# Side-chain requirements of a minibinder against an Ekhidna phosphohistidine phosphatase

The target was a phosphohistidine phosphatase from Ekhidna, possibly a single domain of the full protein.

Target sequence: MKSLYLIRHAKSSWSFDLDDHDRPLGKRGRKDVHKMGQHLLQNQPVPDILISSTASRALYTALHICDHWGLDEGRIKLDQGLYHAGASEILQIVQKAPECERLAIFGHNPGFTNVANAMANLDFDNVPTCGVVGINFNIRYWKDVKFGEGMLNFFYFPKGI

The site spanned a loop-rich stretch from Ser13 to Gly26, helical residues including Lys27, Arg30, Leu59, Tyr60 and Glu73, and a strand carrying Leu78. The starting design was an 83-residue minibinder that met this surface mainly through its strands.

Starting design: MNEERVAQIRLPKRLSDISMRLAAFYPNEETKIISKKEEFEIKGVLVDGEDGEKVVKSDLEKITIFVNLDDGTVFFSRKKKRR

Computed backbone of the complex, before any changes:
Amino acid sequence: MKSLYLIRHAKSSWSFDLDDHDRPLGKRGRKDVHKMGQHLLQNQPVPDILISSTASRALYTALHICDHWGLDEGRIKLDQGLYHAGASEILQIVQKAPECERLAIFGHNPGFTNVANAMANLDFDNVPTCGVVGINFNIRYWKDVKFGEGMLNFFYFPKGI
Amino acid sequence: MNEERVAQIRLPKRLSDISMRLAAFYPNEETKIISKKEEFEIKGVLVDGEDGEKVVKSDLEKITIFVNLDDGTVFFSRKKKRR
């Protein structure tokens, strides 16, 4: 069995007149990521490997949650393809992930909402910022992950926890 | 003309470790030099963040470093201005 955590980056800030790729987490995003990191540690297993979009807001979400999980930041692999990726691109990135039992990936909407729906036959309107969708697959290798074959395990977001 | 306040701060290694991780994502000579330090001092202009947070903005040659003084968060961007 393989477990995938789809994590939309926490809320970012527009206050510093930065390029989109470089925008940092905002104050609410920093509070939400702390709350979500604690909730994930308390309720779900810690992932083996993290893959993050290169965008600052995704990477900082990963770094803060990685701290809550007690993981070394070396577990975070960067993939620029996750930056504004669509569902098909996200699936391909998961299919090429290093072999592990539990994978967390950090990225952006609308791709993360769309890929969650496609993977597990869901009808989510929106995965909010710092929202986490846990999907299980009855597969042995990540290369075999396919749309429609996932089973929803959990969906957490800041206002629902 | 805006009234600017200059700040000089010393960051502990824990904040420097975060900066070193970010240097890998914005590779240039400045971030590589900063990432090698056990602690570092930066000089910059004090600017407002969200909800009254205090942020030091330090313009280097190829990057801008921001330090949120209220929570110790450090982040980077590539310089907005072009050569």

All structures were modeled, so every effect on binding described here is a prediction and not a measurement. Each mutant was built from, and compared with, the best design at that point, termed the working design.

## The target's serine loop and hydrophobic surfaces

Mutant 1 changed leucine 22 to valine and glutamate 50 to aspartate, and its predicted binding was stronger than that of the starting design. Binder Val22 kept the contact with target Tyr60 and added Leu63. On strand 4, the shorter Asp50 gave up target Gly26 but retained hydrogen bonds to Ser13 and the Lys27 backbone and gained one to Ser15. Binder Tyr26 also formed a hydrogen bond to target Ser56. Both the nonpolar and the polar gains may have contributed, and the two substitutions were carried forward.

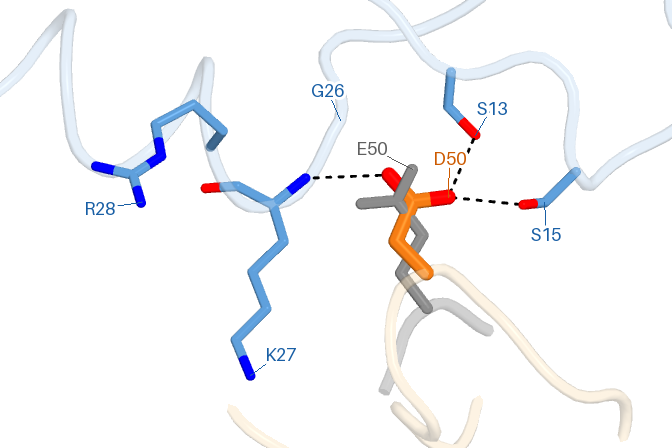
Glutamate 50 to aspartate near target Ser13, Ser15 and Lys27, with the old side chain in gray, the new one in orange and target residues in blue. Throughout, dashed lines are the polar contacts of just the one model drawn; the text counts only contacts that most of the models share.

Mutant 2, with phenylalanine 25 to isoleucine, aspartate 50 to threonine and aspartate 71 to isoleucine, was classified as strongly affinity-reducing in the prediction. No reliable binding geometry emerged. Binder Phe25 had rested against target Leu59, Ile76 and Leu78, and Asp71 had formed a salt bridge with target Arg30. Removing an aromatic ring and two carboxylates together left the cause unresolved.

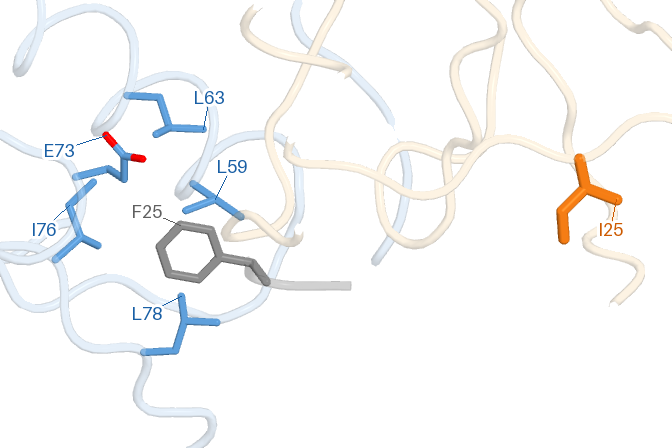
Phenylalanine 25 to isoleucine, laid onto the earlier pose, near target Leu59, Ile76 and Leu78.

Once aspartate 50 was changed to proline and valine 55 to methionine in mutant 3, the modeled interaction was severely undermined. The binder could not be placed with confidence. Proline cannot reproduce the side-chain hydrogen bonds of Asp50, and methionine may have been too long for the space that binder Val55 filled beside target Phe16.

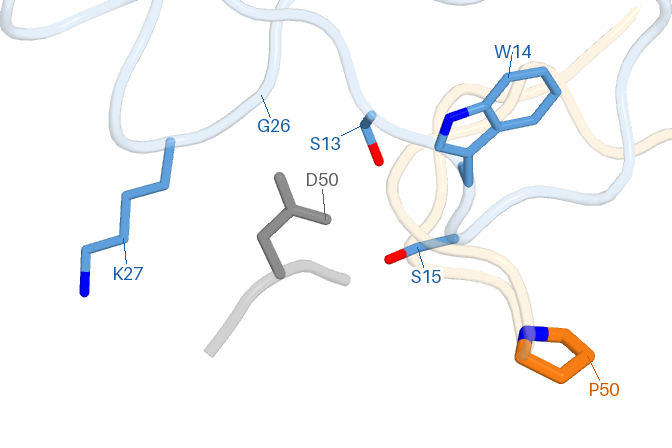
Aspartate 50 to proline, laid onto the earlier pose, near target Ser13, Ser15 and Lys27.

After valine 55 to glutamine and valine 74 to isoleucine, the computed binding of mutant 4 was far worse than that of the working design. Its placement was uncertain. Binder Val74, on strand 7, had only grazed target Tyr60. Glutamine, like methionine, replaced a compact branched residue with a long flexible one next to target Phe16, although neither was tested alone.

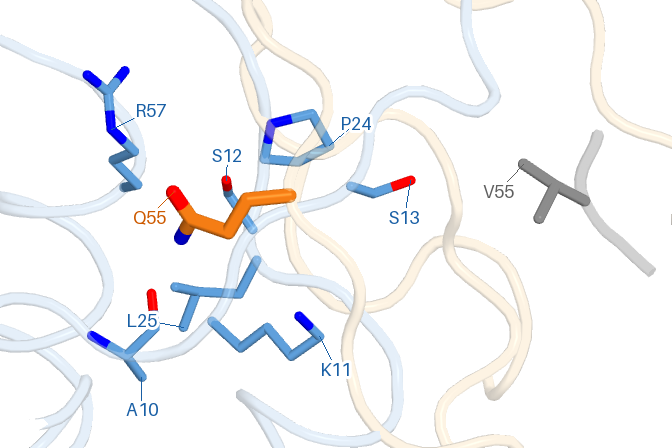
Valine 55 to glutamine, laid onto the earlier pose, near target Ser12, Ser13 and Pro24.

Mutant 5 combined phenylalanine 25 to tyrosine, aspartate 48 to histidine and aspartate 51 to lysine, and in silico it appeared to be a major downgrade. No dependable complex was obtained. Binder Asp48 had lightly contacted target Ser15 and Phe16, while Asp51 had lain against target Lys27. Lys51 may have been repelled by that lysine, and Tyr25 added a hydroxyl to a ring that had occupied a nonpolar patch.

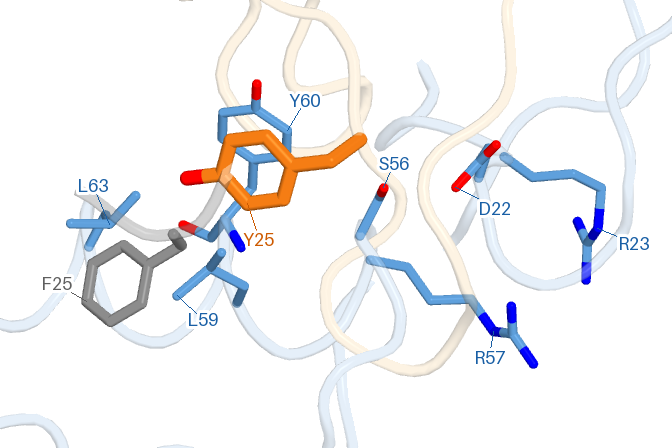
Phenylalanine 25 to tyrosine, laid onto the earlier pose, near target Ser56, Leu59 and Tyr60.

## The target's helical face and adjoining loop

With arginine 21 to tyrosine, glutamate 53 to serine and asparagine 68 to glutamine in place, mutant 6 was predicted to bind much more weakly. The model did not settle on an orientation. Binder Arg21 had formed salt bridges with target Asp67 and Glu73, and binder Glu53 with target Arg30, which Asn68 only brushed. Loss of charge pairing on both sides of the site was a plausible cause.

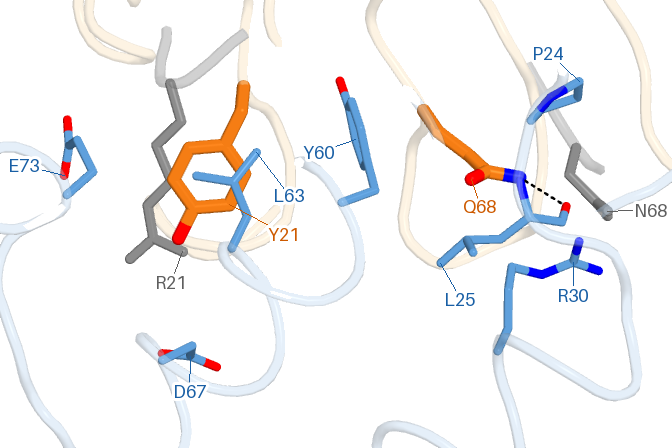
Arginine 21 to tyrosine and asparagine 68 to glutamine, with target Arg30, Asp67 and Glu73.

Mutant 7 carried tyrosine 26 to threonine and valine 47 to leucine, and its modeled binding was far weaker than that of the working design. It had no trustworthy pose. Threonine was probably too short to maintain the hydrogen bond from binder Tyr26 to target Ser56. Binder Val47 had made only a marginal contact with target Phe16, but an effect of the larger leucine could not be excluded.

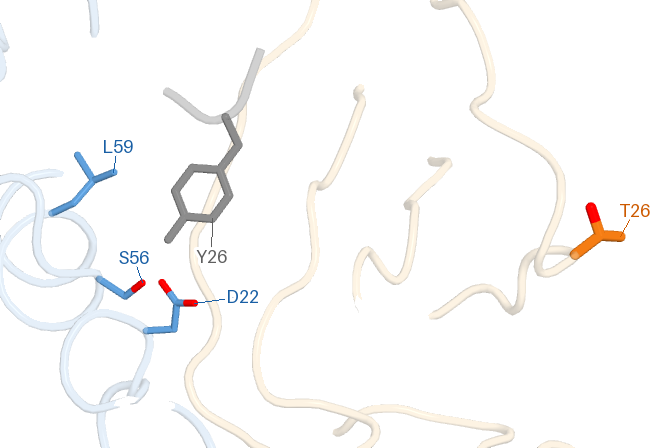
Tyrosine 26 to threonine, laid onto the earlier pose, near target Asp22, Ser56 and Leu59.

Glutamate 53 to isoleucine, threonine 73 to methionine and serine 77 to alanine placed mutant 8 in the strongly affinity-reducing class by computation. Its position on the target was poorly defined. Binder Glu53 and Thr73 had both engaged target Arg30, and binder Ser77 had touched target Leu18. Offering hydrocarbon and a thioether to a charged guanidinium group was probably unfavorable.

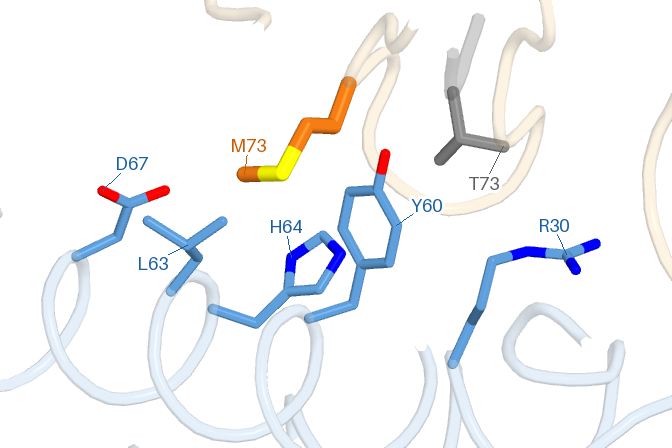
Threonine 73 to methionine, laid onto the earlier pose, near target Arg30, Tyr60 and His64.

When tyrosine 26 became serine and phenylalanine 75 became glutamate in mutant 9, the predicted interaction was weakened. The loss was smaller than for mutant 8, although the pose was again unreliable. Binder Phe75 had been nestled among target Phe16, Pro24 and Tyr60, a poor environment for a carboxylate. Ser26 probably also fell short of target Ser56.

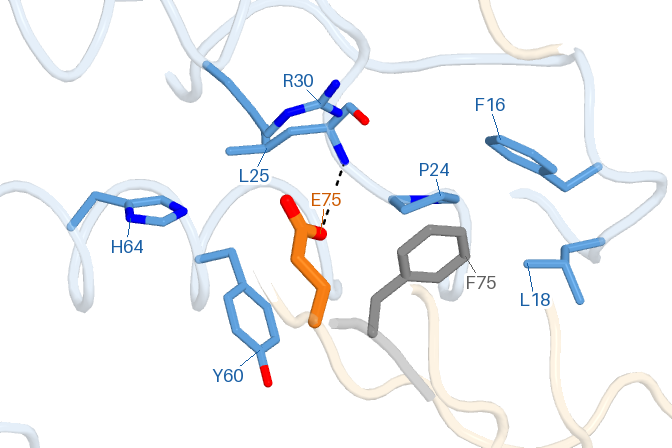
Phenylalanine 75 to glutamate, with target Phe16, Pro24 and Tyr60.

## The binder's strands and loops across the site

After glutamine 8 to phenylalanine, lysine 32 to glycine and aspartate 50 to glutamate, the expected binding of mutant 10 was far better than that of the working design. The pose shifted. Binder positions 8 and 32 had made no persistent contacts, but Phe8 now lay against target Leu59, Tyr60, Leu63 and Glu73, and Gly32 formed a main-chain hydrogen bond with the backbone of target Leu78. The restored Glu50 kept the hydrogen bonds of Asp50 and regained target Gly26.

Neighboring residues were drawn in as well. The backbone of binder Ile9 bonded to target Tyr60, and binder Arg10 contacted target Leu63 and paired with Asp67, while binder Arg21 lost its salt bridges. Burial of the new ring and the flexibility of glycine may both have favored this arrangement, but their contributions were not separated. All three substitutions entered the working design.

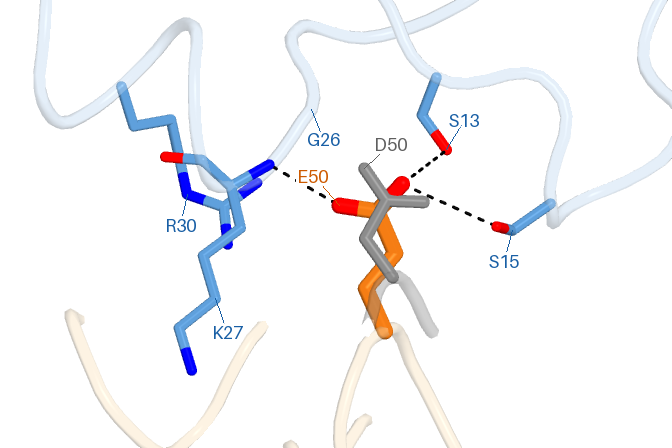
Aspartate 50 to glutamate, with target Ser13, Ser15, Gly26 and Lys27.

Mutant 11, comprising isoleucine 9 to leucine and arginine 21 to lysine, looked like a large downgrade in silico. Binder position 21 had no steady contact before or after. Leu9 lost the backbone hydrogen bond to target Tyr60, and binder Phe8 came away from target Leu59, Tyr60 and Leu63. Beta-branched isoleucine favors an extended backbone and may have held strand 1 in position.

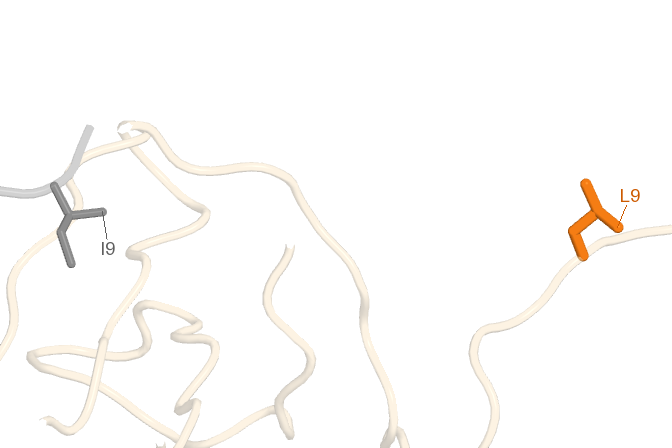
Isoleucine 9 to leucine, with the old binder laid onto the new pose and no target residue close enough to be drawn.

With isoleucine 9 to histidine and serine 77 to alanine, the modeled binding of mutant 12 was much weaker than that of the working design. The pose moved, and the same contacts of binder positions 8 and 9 disappeared, supporting a structural role for Ile9. Binder Ala77 still touched target Leu18 and Asp22 but lacked the hydroxyl to hydrogen-bond with Asp22.

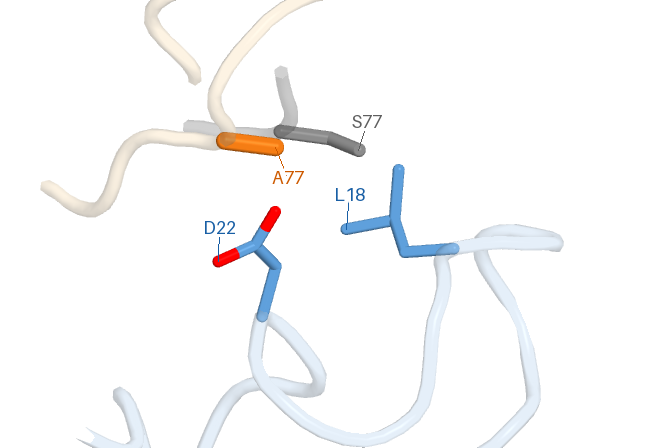
Serine 77 to alanine, with target Leu18 and Asp22.

Mutant 13 introduced isoleucine 33 to tyrosine and phenylalanine 75 to methionine, and was predicted to be far weaker than the working design. Binder Tyr33 extended its contacts from target Lys77 to Arg75 and Ile76. Binder Met75, however, kept only target Pro24 and lost Phe16 and Leu18. Binder Arg10 also left target Leu63, and Glu50 lost its bond to target Ser15. The added loop contacts apparently did not offset these losses.

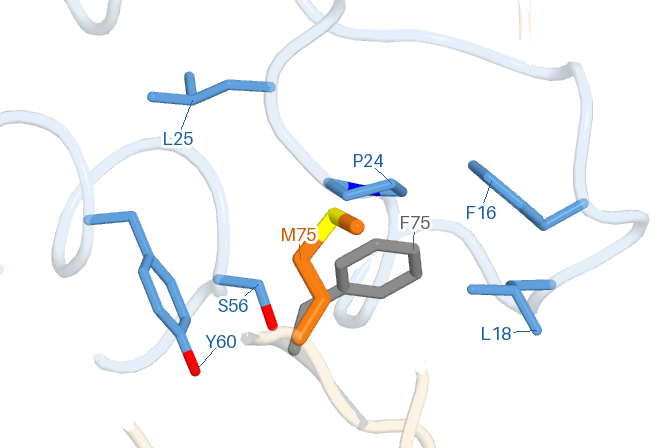
Phenylalanine 75 to methionine, with target Phe16, Leu18 and Pro24.

Mutant 14, with isoleucine 34 to asparagine, asparagine 68 to glutamine and aspartate 71 to tyrosine, was computed to be strongly affinity-reducing. No credible binding mode was found. Binder Ile34 had contacted target Glu73, Ile76 and Leu78 while pairing its backbone with Ile76, and a polar amide was probably ill suited there. Tyr71 also removed a salt bridge to target Arg30, beside the faint contact made by binder Asn68.

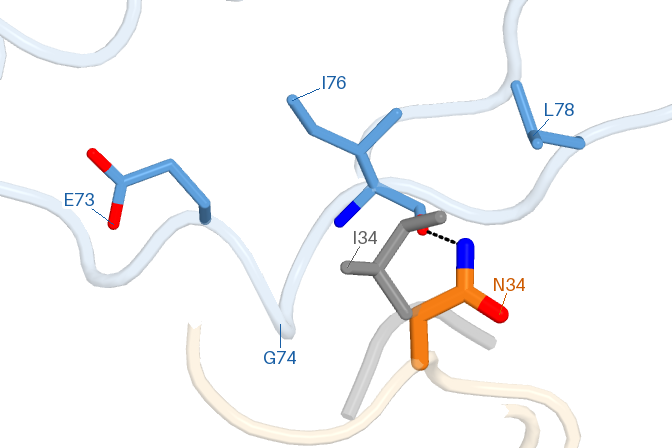
Isoleucine 34 to asparagine, with target Glu73, Ile76 and Leu78.

Once proline 12 was changed to isoleucine and valine 45 to threonine in mutant 15, the predicted interaction was strengthened. Neither binder position made a steady target contact before or after, and binder Arg10 merely shifted its nonpolar contact from target Leu63 to Glu73. The contacts did not explain the gain, although replacing proline may have regularized strand 1. Both substitutions were retained.

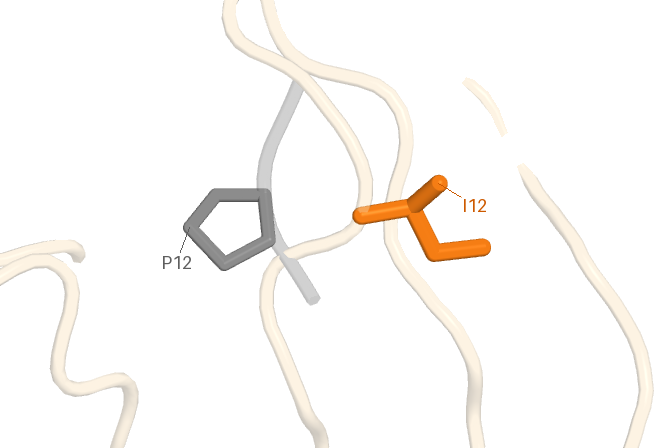
Proline 12 to isoleucine, with no target residue close enough to be drawn.

After arginine 10 to tyrosine and phenylalanine 75 to methionine, the computed binding of mutant 16 was far worse than that of the working design. Binder Arg10 had formed salt bridges with target Asp67 and Glu73, whereas neutral Tyr10 touched only Leu63. Met75 again lost target Phe16 and Leu18, suggesting that a flexible chain could not cover the surface spanned by the ring.

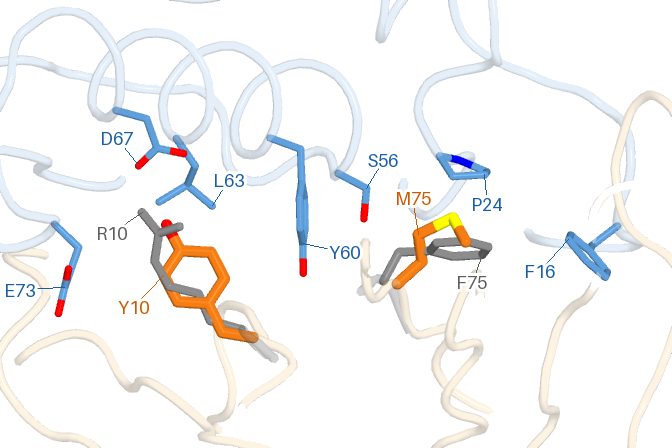
Phenylalanine 75 to methionine and arginine 10 to tyrosine, with target Phe16, Pro24, Asp67 and Glu73.

Mutant 17 combined phenylalanine 8 to methionine, isoleucine 34 to valine and asparagine 68 to glutamine, and was a large downgrade in silico. In a shifted pose, binder Met8 exchanged target Tyr60 for Ile76, and Val34 kept its backbone bond but lost target Glu73. Binder Gln68 gained contact with target Arg30 and a hydrogen bond to the Leu25 backbone. Despite other small gains, binder Ile33 left target Lys77, and Glu50 lost target Gly26 and its bond to Lys27. The smaller hydrophobic residues may have seated the binder less well.

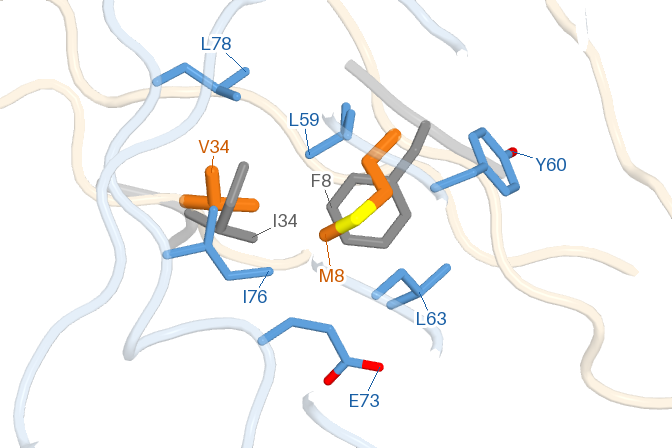
Phenylalanine 8 to methionine and isoleucine 34 to valine, with target Leu59, Tyr60, Glu73 and Ile76.

## The whole interface

Mutant 15 was the best design overall, with a confidently modeled interface and far better predicted binding than the starting design. It differed from the start at binder Phe8, Ile12, Val22, Gly32 and Thr45.

Final design: MNEERVAFIRLIKRLSDISMRVAAFYPNEETGIISKKEEFEIKGTLVDGEDGEKVVKSDLEKITIFVNLDDGTVFFSRKKKRR

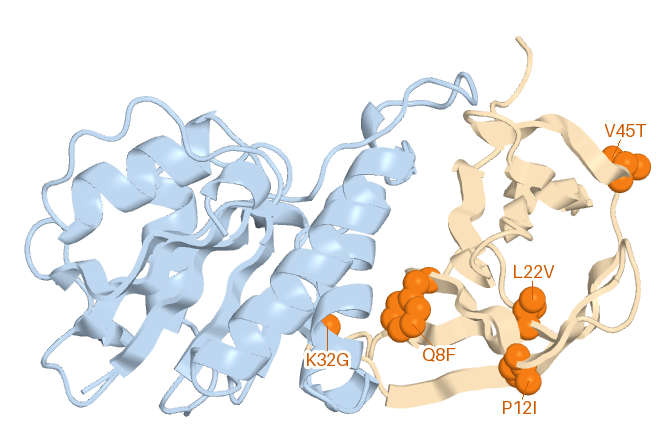
The final complex, with the target in pale blue, the binder in pale orange and side chains that differ from the start as orange spheres.

Because substitutions were always combined, the preferences at individual positions remained inferences. The predictions favored an aromatic ring at binder position 8, against target Leu59, Tyr60 and Leu63, and another at position 75, against target Phe16, Leu18 and Pro24. They also favored isoleucine at position 9, whose backbone bonded to target Tyr60, and a compact valine at position 55 beside target Phe16. Along target Ile76 and Leu78, the preferred binder loop had Gly32 and Ile34 making backbone hydrogen bonds.

Around these nonpolar contacts, the models favored complementary polar groups: binder Arg10 for target Asp67 and Glu73, binder Glu53 and Asp71 for target Arg30, a carboxylate at position 50 near target Lys27, and the Ser77 hydroxyl for target Asp22. They disfavored mutants that replaced either ring with methionine, altered Ile9, placed polar side chains in the hydrophobic patches or removed the acids facing target Lys27 and Arg30.